Mutating a nanobody against a ketosteroid isomerase-like protein

The target is a ketosteroid isomerase-like protein from Pontibacter.

Target sequence: MKLTLLLALLLCALQAANTRDEALEDLANAEHRFAATSVKKGFHQAFVEHLAGDGLVFAPSPTNGKKLHAEAPESKALLTWYPAYADISSSLDWGYTTGPYAFKAAPEDTATAGAGFYLSVWKKQPDGQWKVAIDMGNSFAPNLLKEEVYRPAPAPENKPAKGTTEGLLTQDVKPVQPYFEETLIYRHGAYPVKYKDVIIEPAANVRYSNLGHDLSPAADMAYTYGRYSQPTAKGTETGYYLKVWRVLGGEWRLVAHNLVPERK

Starting nanobody, numbered sequentially along the chain: QVKLQESGGGLVQPGGSLRLSCASSVPDVIFNFMGWYRQAPGKQRELVAGIDLDRGTYYADSVKGRFTISRDDAKNTVFLQMNSLTTEDTAVYYCNAFFDEGSLFYNYWGQGTQVTVSS

Modelled complex:
């Protein structure tokens, strides 16, 4: 290989990394604009403006979020949040964000009335704007809130392989989920934890019923959502799930596993 | 529409006690947070006491040791026991309840009940 060709390959790799980092920063800035709209115009209007036209929220079942929030009664409450983590697909047009949120019954309050961790999947629209495609919050007691330092996902060492829809949907409903050490496990009533720090195997005996999915154009990022059931000491718990997936080592792996029980 | 209804307000002498109650008409909901706020004439509304799902409590410094918040989930009711009242406790007291359901937040306010502390 000539020295000129080797230098060109190195420069292309450096430029590709810079382009990914810029796109990931643009996604994080879109999250900050979404959060700023909530402070300025209220959280219902923020969701109306920043959800995709077909964007889904859970109330408790998946539903059109623009419609839900546009029809909601006026609220004086203040919902704030910021990203703790963000990642982007290799096609640079899909990503996800997650972080703590806090809810105050009135803006002037010093006490927090509600808290939790959100999980949002974003898609770049044809006009170039980032919009939320699906969002699921998982709540916990406000005294569990702690400050998070934002960390963008590191660039992958190798170009991700493409996953398949068949492979994704097969994995989605398996009793044993493809966790890895950095999988973020959302637990209702508790602060999220990475799988490497889990004391009790998450989602043991959970059954999943898929209601939908989508894959990034590069097929290296996806989400799945649906209904779950889990036997517990107090009977069968049911609710809804949102999972975010990446292709790691040629296989679909969970990067986020979010279960929210519904009330009957 | 969920409604919260306060009761137990009224006129009381300094050093006296009152117990406020707030009943929710929402069936089969256990609120994540329930709180008592107050607004005195010419002042901003402030959170007086709050109680979360795990019975964790918050109190404003001005009421610590005198006020006690509690909740009865079976009756869907929150209480504020107010002891050793002073004229500075005179205000309209509002009940607030917060409930989430996945991606949507429900924030409910009552109409308020007047508490007047005067000799």
């Amino acid at each position: 290989m000539k020295l000129t060709l080797l230098l060109a390959l190195l420069l292309c790799a450096l430029q590709a990394a810079n382009t990914r980092d810029e796109a990931l920063e643009d996604l994080a800035n879109a999250e900050h604009r979404f959060a700023a709209t909530s402070v300025k115009k209220g959280f219902h209007q923020a969701f109306v403006e920043h959800l995709a036209g077909d964007g889904l929220v859970f109330a408790p079942s998946p539903t059109n979020g623009k419609k839900l929030h546009a029809e909601a009664p006026e609220s004086k409450a203040l919902l704030t949040w910021y990203p703790a983590y963000a990642d982007i697909s290799s096609s640079l047009d899909w990503g996800y964000t997650t972080g703590p949120y806090a809810f105050k019954a009135a803006p002037e309050d010093t006490a927090t009335a509600g808290a939790g961790f959100y999980l949002s999947v974003w898609k770049k629209q044809p006009d170039g704007q980032w919009k939320v495609a699906i969002d699921m919050g998982n709540s916990f007691a406000p005294n569990l809130l702690k400050e998070e330092v934002y960390r963008p996902a590191p660039a992958p060492e190798n170009k991700p392989a493409k996953g398949t829809t068949e492979g994704l949907l097969t994995q989605d409903v398996k009793p044993v989920q493809p966790y890895f050490e950095e999988t973020l496990i959302y637990r209702h009533g508790a602060y999220p934890v990475k799988y490497k720090d889990v004391i009790i195997e998450p989602a043991a005996n959970v059954r999943y019923s898929n209601l939908g999915h989508d894959l990034s154009p590069a097929a290296d990022m996806a989400y799945t959502y649906g209904r779950y059931s889990q036997p517990t000491a107090k009977g069968t718990e049911t609710g809804y799930y949102l999972k975010v997936w990446r292709v790691l080592g040629g296989e679909w792996r969970l990067v986020a596993h979010n279960l929210v029980p519904e009330r009957k | 529409q969920v409604k919260l209804q306060e009761s137990g307000g009224g006129l009381v002498q300094p050093g006296g006690s009152l117990r406020l109650s707030c009943a929710s008409s929402v069936p089969d909901v256990i609120f994540n947070f329930m709180g008592w706020y107050r607004q005195a004439p010419g002042k901003q509304r402030e959170l007086v006491a709050g109680i979360d799902l795990d019975r964790g409590t918050y109190y404003a410094d001005s009421v610590k040791g005198r006020f006690t918040i509690s909740r009865d989930d079976a009756k869907n009711t929150v209480f504020l026991q107010m002891n050793s009242l002073t004229t500075e406790d005179t205000a309209v007291y509002y009940c607030n309840a917060f409930f989430d359901e996945g991606s949507l937040f429900y924030n409910y306010w009552g109409q308020g009940t007047q508490v007047t502390v005067s000799s």

All structures and binding effects described here are computed predictions rather than measurements.

Trial 1 makes F98→R in the nanobody's CDR3, and the design ranks worse than the start. The phenylalanine lies against target F103, A113 and G114, whereas arginine yields no reliable binding pose. That largely nonpolar patch probably offers little to compensate a buried charge.

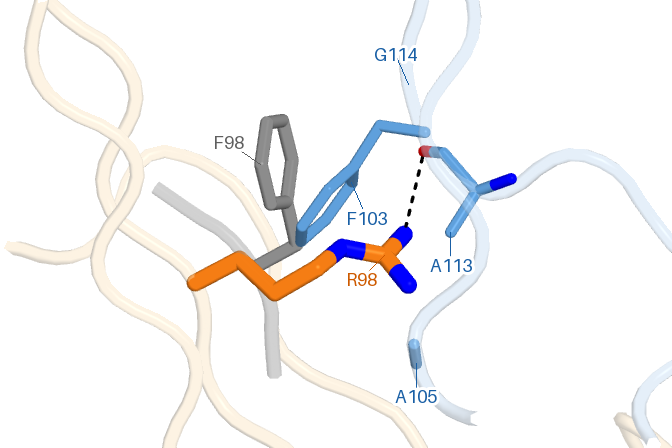
F98→R near target F103, A105, A113 and G114, with the old side chain gray, the new one orange and target residues blue. In every panel, a dashed line is a polar contact in that particular model; the text goes by what most predictions agree on, which may be fewer bonds.

Trial 2, F98→Y, is predicted to stabilize the complex and becomes the template for further mutations. Tyrosine keeps an aromatic ring against target F103, A113 and G114. Elsewhere, binder E101 gains a hydrogen bond to the target's R263 backbone, while binder N107 leaves target A77. The new hydroxyl has no evident partner, so the local contacts don't explain the gain.

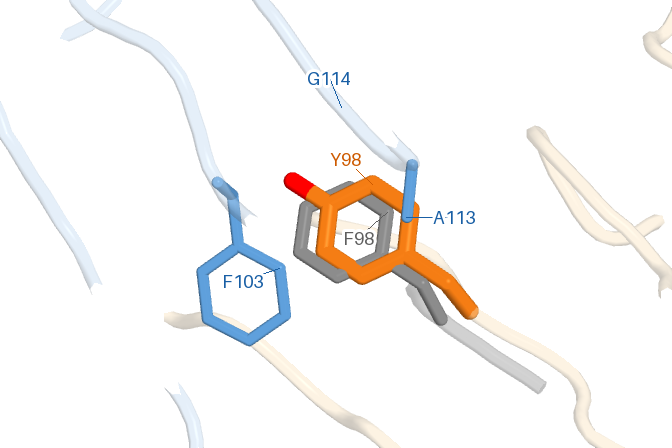
F98→Y beside target F103, A113 and G114.

Trial 3 tries F33→I in CDR1, and predicted binding is weaker. The ring touches target A113, but the shorter, branched isoleucine meets P142 instead. Binder Y37 and Y58 lose their hydrogen bonds to target D109 and T110. New contacts, including a salt bridge from binder R45 to target D109, apparently fail to make up for this, and F33 stays.

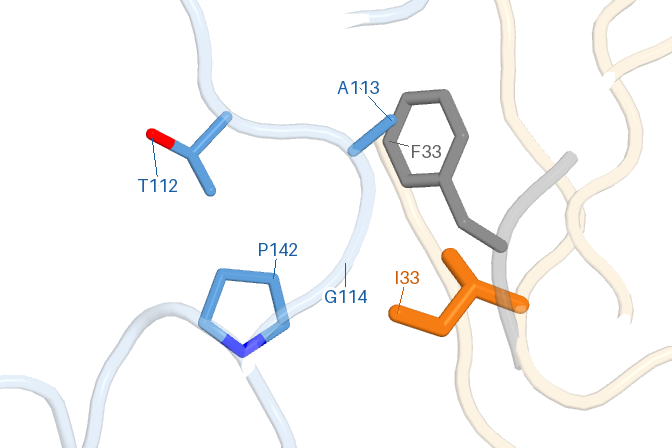
F33→I with target T112, A113, G114 and P142.

In trial 4, S103→D in CDR3 scores above the template and is carried forward. Both residues touch target V57 and pair backbone to backbone with strand residue F58. Aspartate adds close contact with target F58 and M136, and swaps a hydrogen bond to the D135 backbone for one to the G137 backbone. This fuller fit seems to outweigh both the nearby negative charge of target D135 and a lost backbone hydrogen bond between binder I30 and target R263.

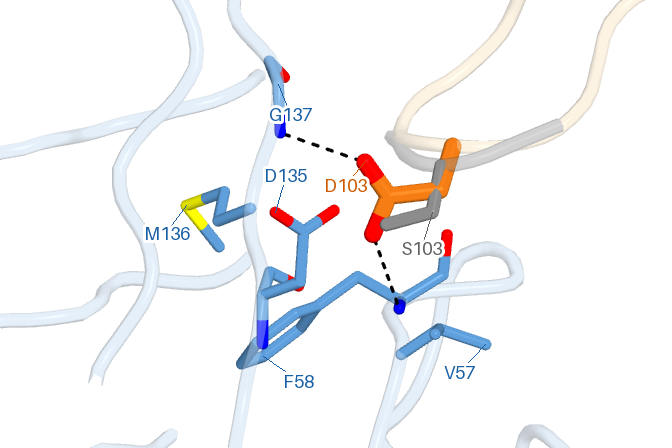
S103→D among target V57, F58, D135, M136 and G137.

Trial 5 combines Y98→F/F99→K and ranks far worse. Binder F98 still meets target F103 and G114 but misses A113. Binder F99 rests against target R263, while lysine, which shares that arginine's charge, finds no lasting partner. The pose moves, and binder D100 and E101 also lose hold of R263. Undoing trial 2 probably contributes, but the two effects can't be separated.

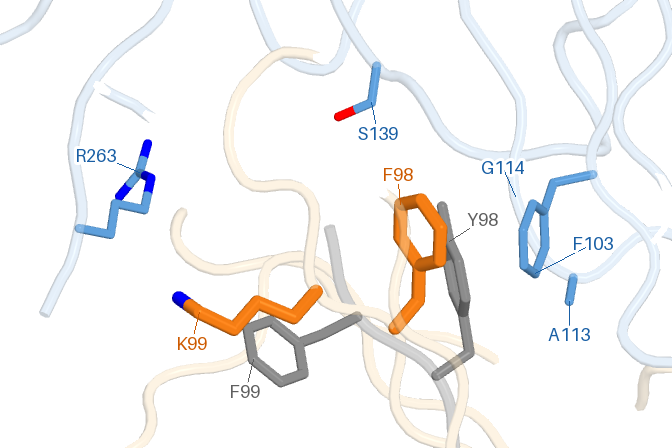
Y98→F/F99→K with target F103, A113, G114, S139 and R263.

With D100→I, trial 6 is expected to be a much weaker binder. The aspartate hydrogen bonds to target S139, and its backbone to R263. Isoleucine merely touches S139, having no polar group to offer its hydroxyl. Binder D103, N107 and W109 each lose some packing too, suggesting that position 100 helps seat the whole loop.

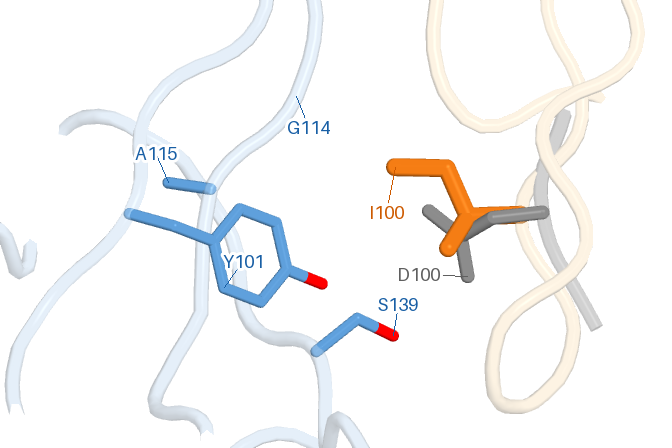
D100→I near target Y101, G114, A115 and S139.

Trial 7, D103→A, scores below the template. Alanine retains the backbone pairing with target F58 and the contact with V57, but gives up the packing with F58 and M136 and the side chain's hydrogen bonds. Relief from the charge of target D135 appears not to repay those losses.

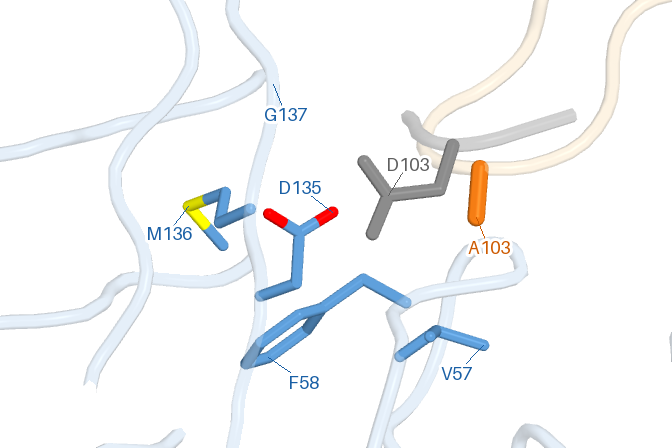
D103→A beside target V57, F58, D135, M136 and G137.

D100→E, in trial 8, is predicted to destabilize the complex. Glutamate hydrogen bonds to target Y101 in place of S139, and the backbone bond to target R263 goes, although binder I30 regains one. The charge is unchanged, so the extra methylene likely puts the carboxylate in a less useful spot.

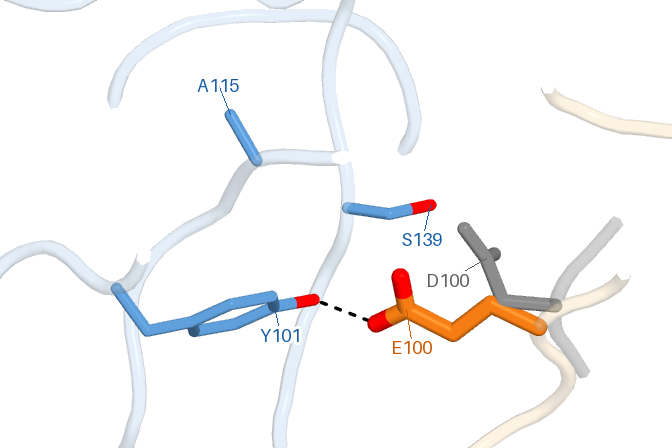
D100→E with target Y101, A115 and S139.

Trial 9 introduces F105→E in CDR3, and predicted binding is far weaker. The phenylalanine nestles among target F43, L79, Y101 and F103, and with glutamate the nanobody has no dependable placement. Putting a carboxylate in this hydrophobic pocket would mean stripping away its water while also losing the ring's packing.

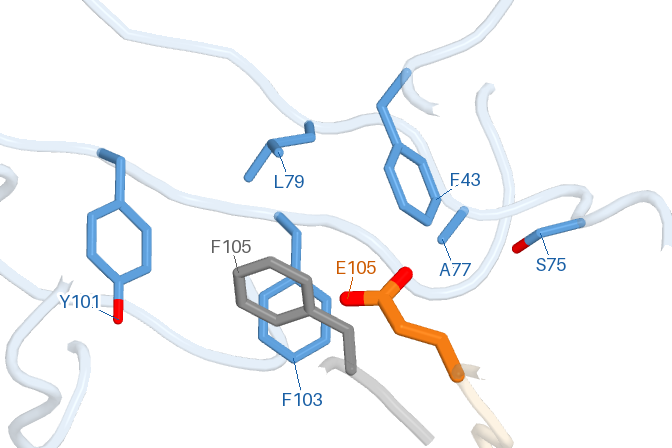
F105→E amid target F43, S75, A77, L79, Y101 and F103.

Trial 10 pairs Y98→H/D100→N and scores far below the template. No trustworthy pose emerges. Histidine offers a smaller, more polar ring to the patch around target F103, and asparagine removes the charge beside target S139. Either change, or both, could be responsible.

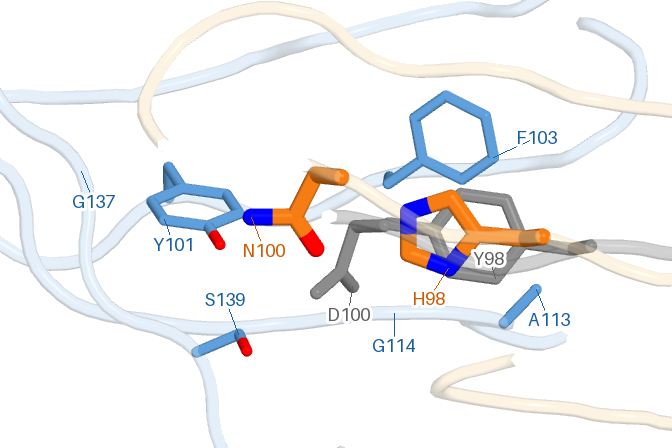
Y98→H/D100→N with target Y101, F103, A113, G114, G137 and S139.

Trial 11, D52→W/G102→A, is expected to be a much stronger binder and becomes the template. In CDR2, D52 has no consistent partner, whereas tryptophan spreads over target A111, T112 and P142 and hydrogen bonds to the backbone of T112 and A113. In CDR3, G102 only grazes target F58, G137 and V260, while alanine settles against F58 and P60. Binder D54 also gains a hydrogen bond to target N143, and binder L47 leaves target A111. Both mutations plausibly fill unused space, but neither is tested alone, so the credit belongs to the pair.

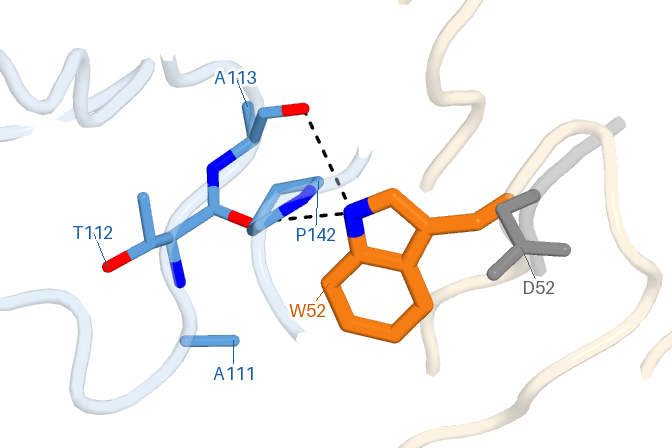
D52→W beside target A111, T112, A113 and P142.

With D54→G/D103→Y in trial 12, the design ranks far worse. Its position on the target becomes uncertain. Glycine cannot make binder D54's side-chain hydrogen bond to target N143, and tyrosine may be too bulky for the spot beside target F58 and M136. How the penalty divides between them is unknown.

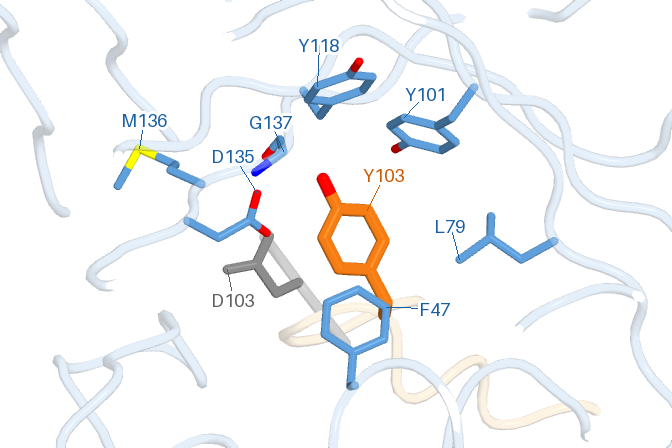
D103→Y among target F47, L79, Y101, Y118, D135, M136 and G137.

Trial 13 makes Y58→L/F105→P, which is predicted to destabilize the complex greatly. Leucine in CDR2 keeps the contact with target A111 but lacks the hydroxyl to bond with T110. Proline still touches target F43 and F103 but no longer reaches L79 or Y101, and it may constrain the loop. Binder W52 also loses its bond to the target's A113 backbone. An underfilled pocket is a plausible cause, though Y58→L may matter as well.

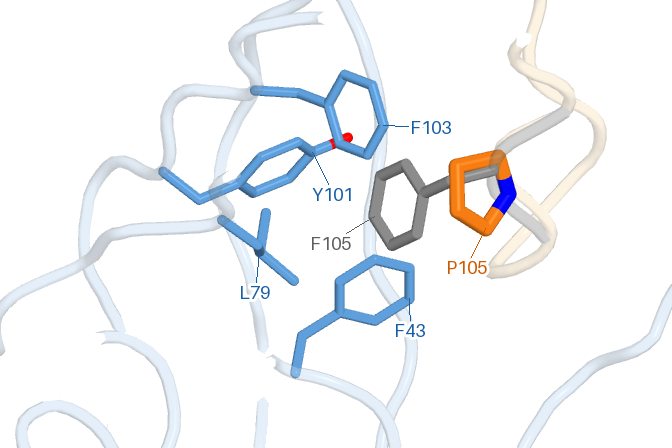
F105→P with target F43, L79, Y101 and F103.

In trial 14, F99→Y leaves predicted binding about the same, and the template keeps F99. Either ring lies against target R263, a common arrangement for aromatic residues and arginine. The hydroxyl adds no contact.

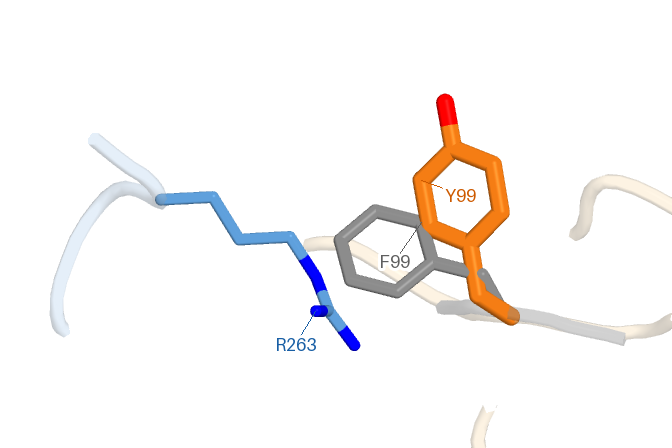
F99→Y next to target R263.

Trial 15, D103→S, scores below the template. Serine keeps its contacts with target V57 and F58, but loses M136 and bonds to the backbone of D135 instead of G137. Binder D54 also lets go of target N143, and extra packing by binder A102 and L104 seems insufficient to compensate. This agrees with trial 4: aspartate is favored over serine with or without D52→W/G102→A.

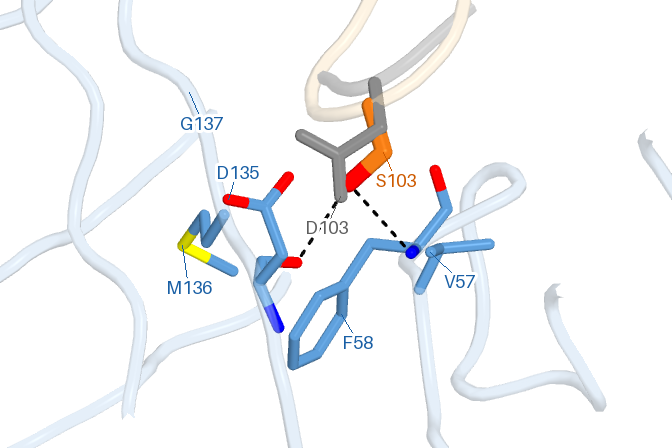
D103→S beside target V57, F58, D135, M136 and G137.

The best design overall is the template from trial 11, carrying D52→W/F98→Y/G102→A/S103→D. It ranks far better than the start, and its interface is predicted with confidence.

Final sequence: QVKLQESGGGLVQPGGSLRLSCASSVPDVIFNFMGWYRQAPGKQRELVAGIWLDRGTYYADSVKGRFTISRDDAKNTVFLQMNSLTTEDTAVYYCNAYFDEADLFYNYWGQGTQVTVSS

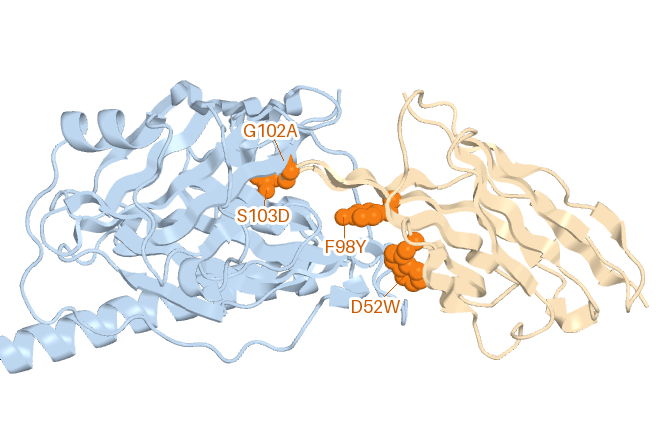
The final complex, with the target pale blue, the binder pale orange and side chains that differ from the start as orange spheres.

For this target, the predictions favor an interface carried largely by CDR3, with aromatic rings on the nonpolar sites. That means phenylalanine at binder position 105 in the pocket of target F43, L79, Y101 and F103, tyrosine at 98 over target F103, A113 and G114, and either ring at 99 against target R263. They favor aspartate at binder 100, where it reaches target S139, and at binder 103, where it bonds to the target backbone despite the nearby D135.

Outside CDR3, the predictions favor keeping binder F33 against target A113 and adding W52 along target A111 to A113, the latter tested together with A102. Binder D54 and Y58 supply hydrogen bonds that look worth keeping, though neither is tested alone. The changes to avoid are arginine at binder 98, glutamate at 105, isoleucine at 33, a longer or nonpolar side chain at 100, and a smaller one at 103.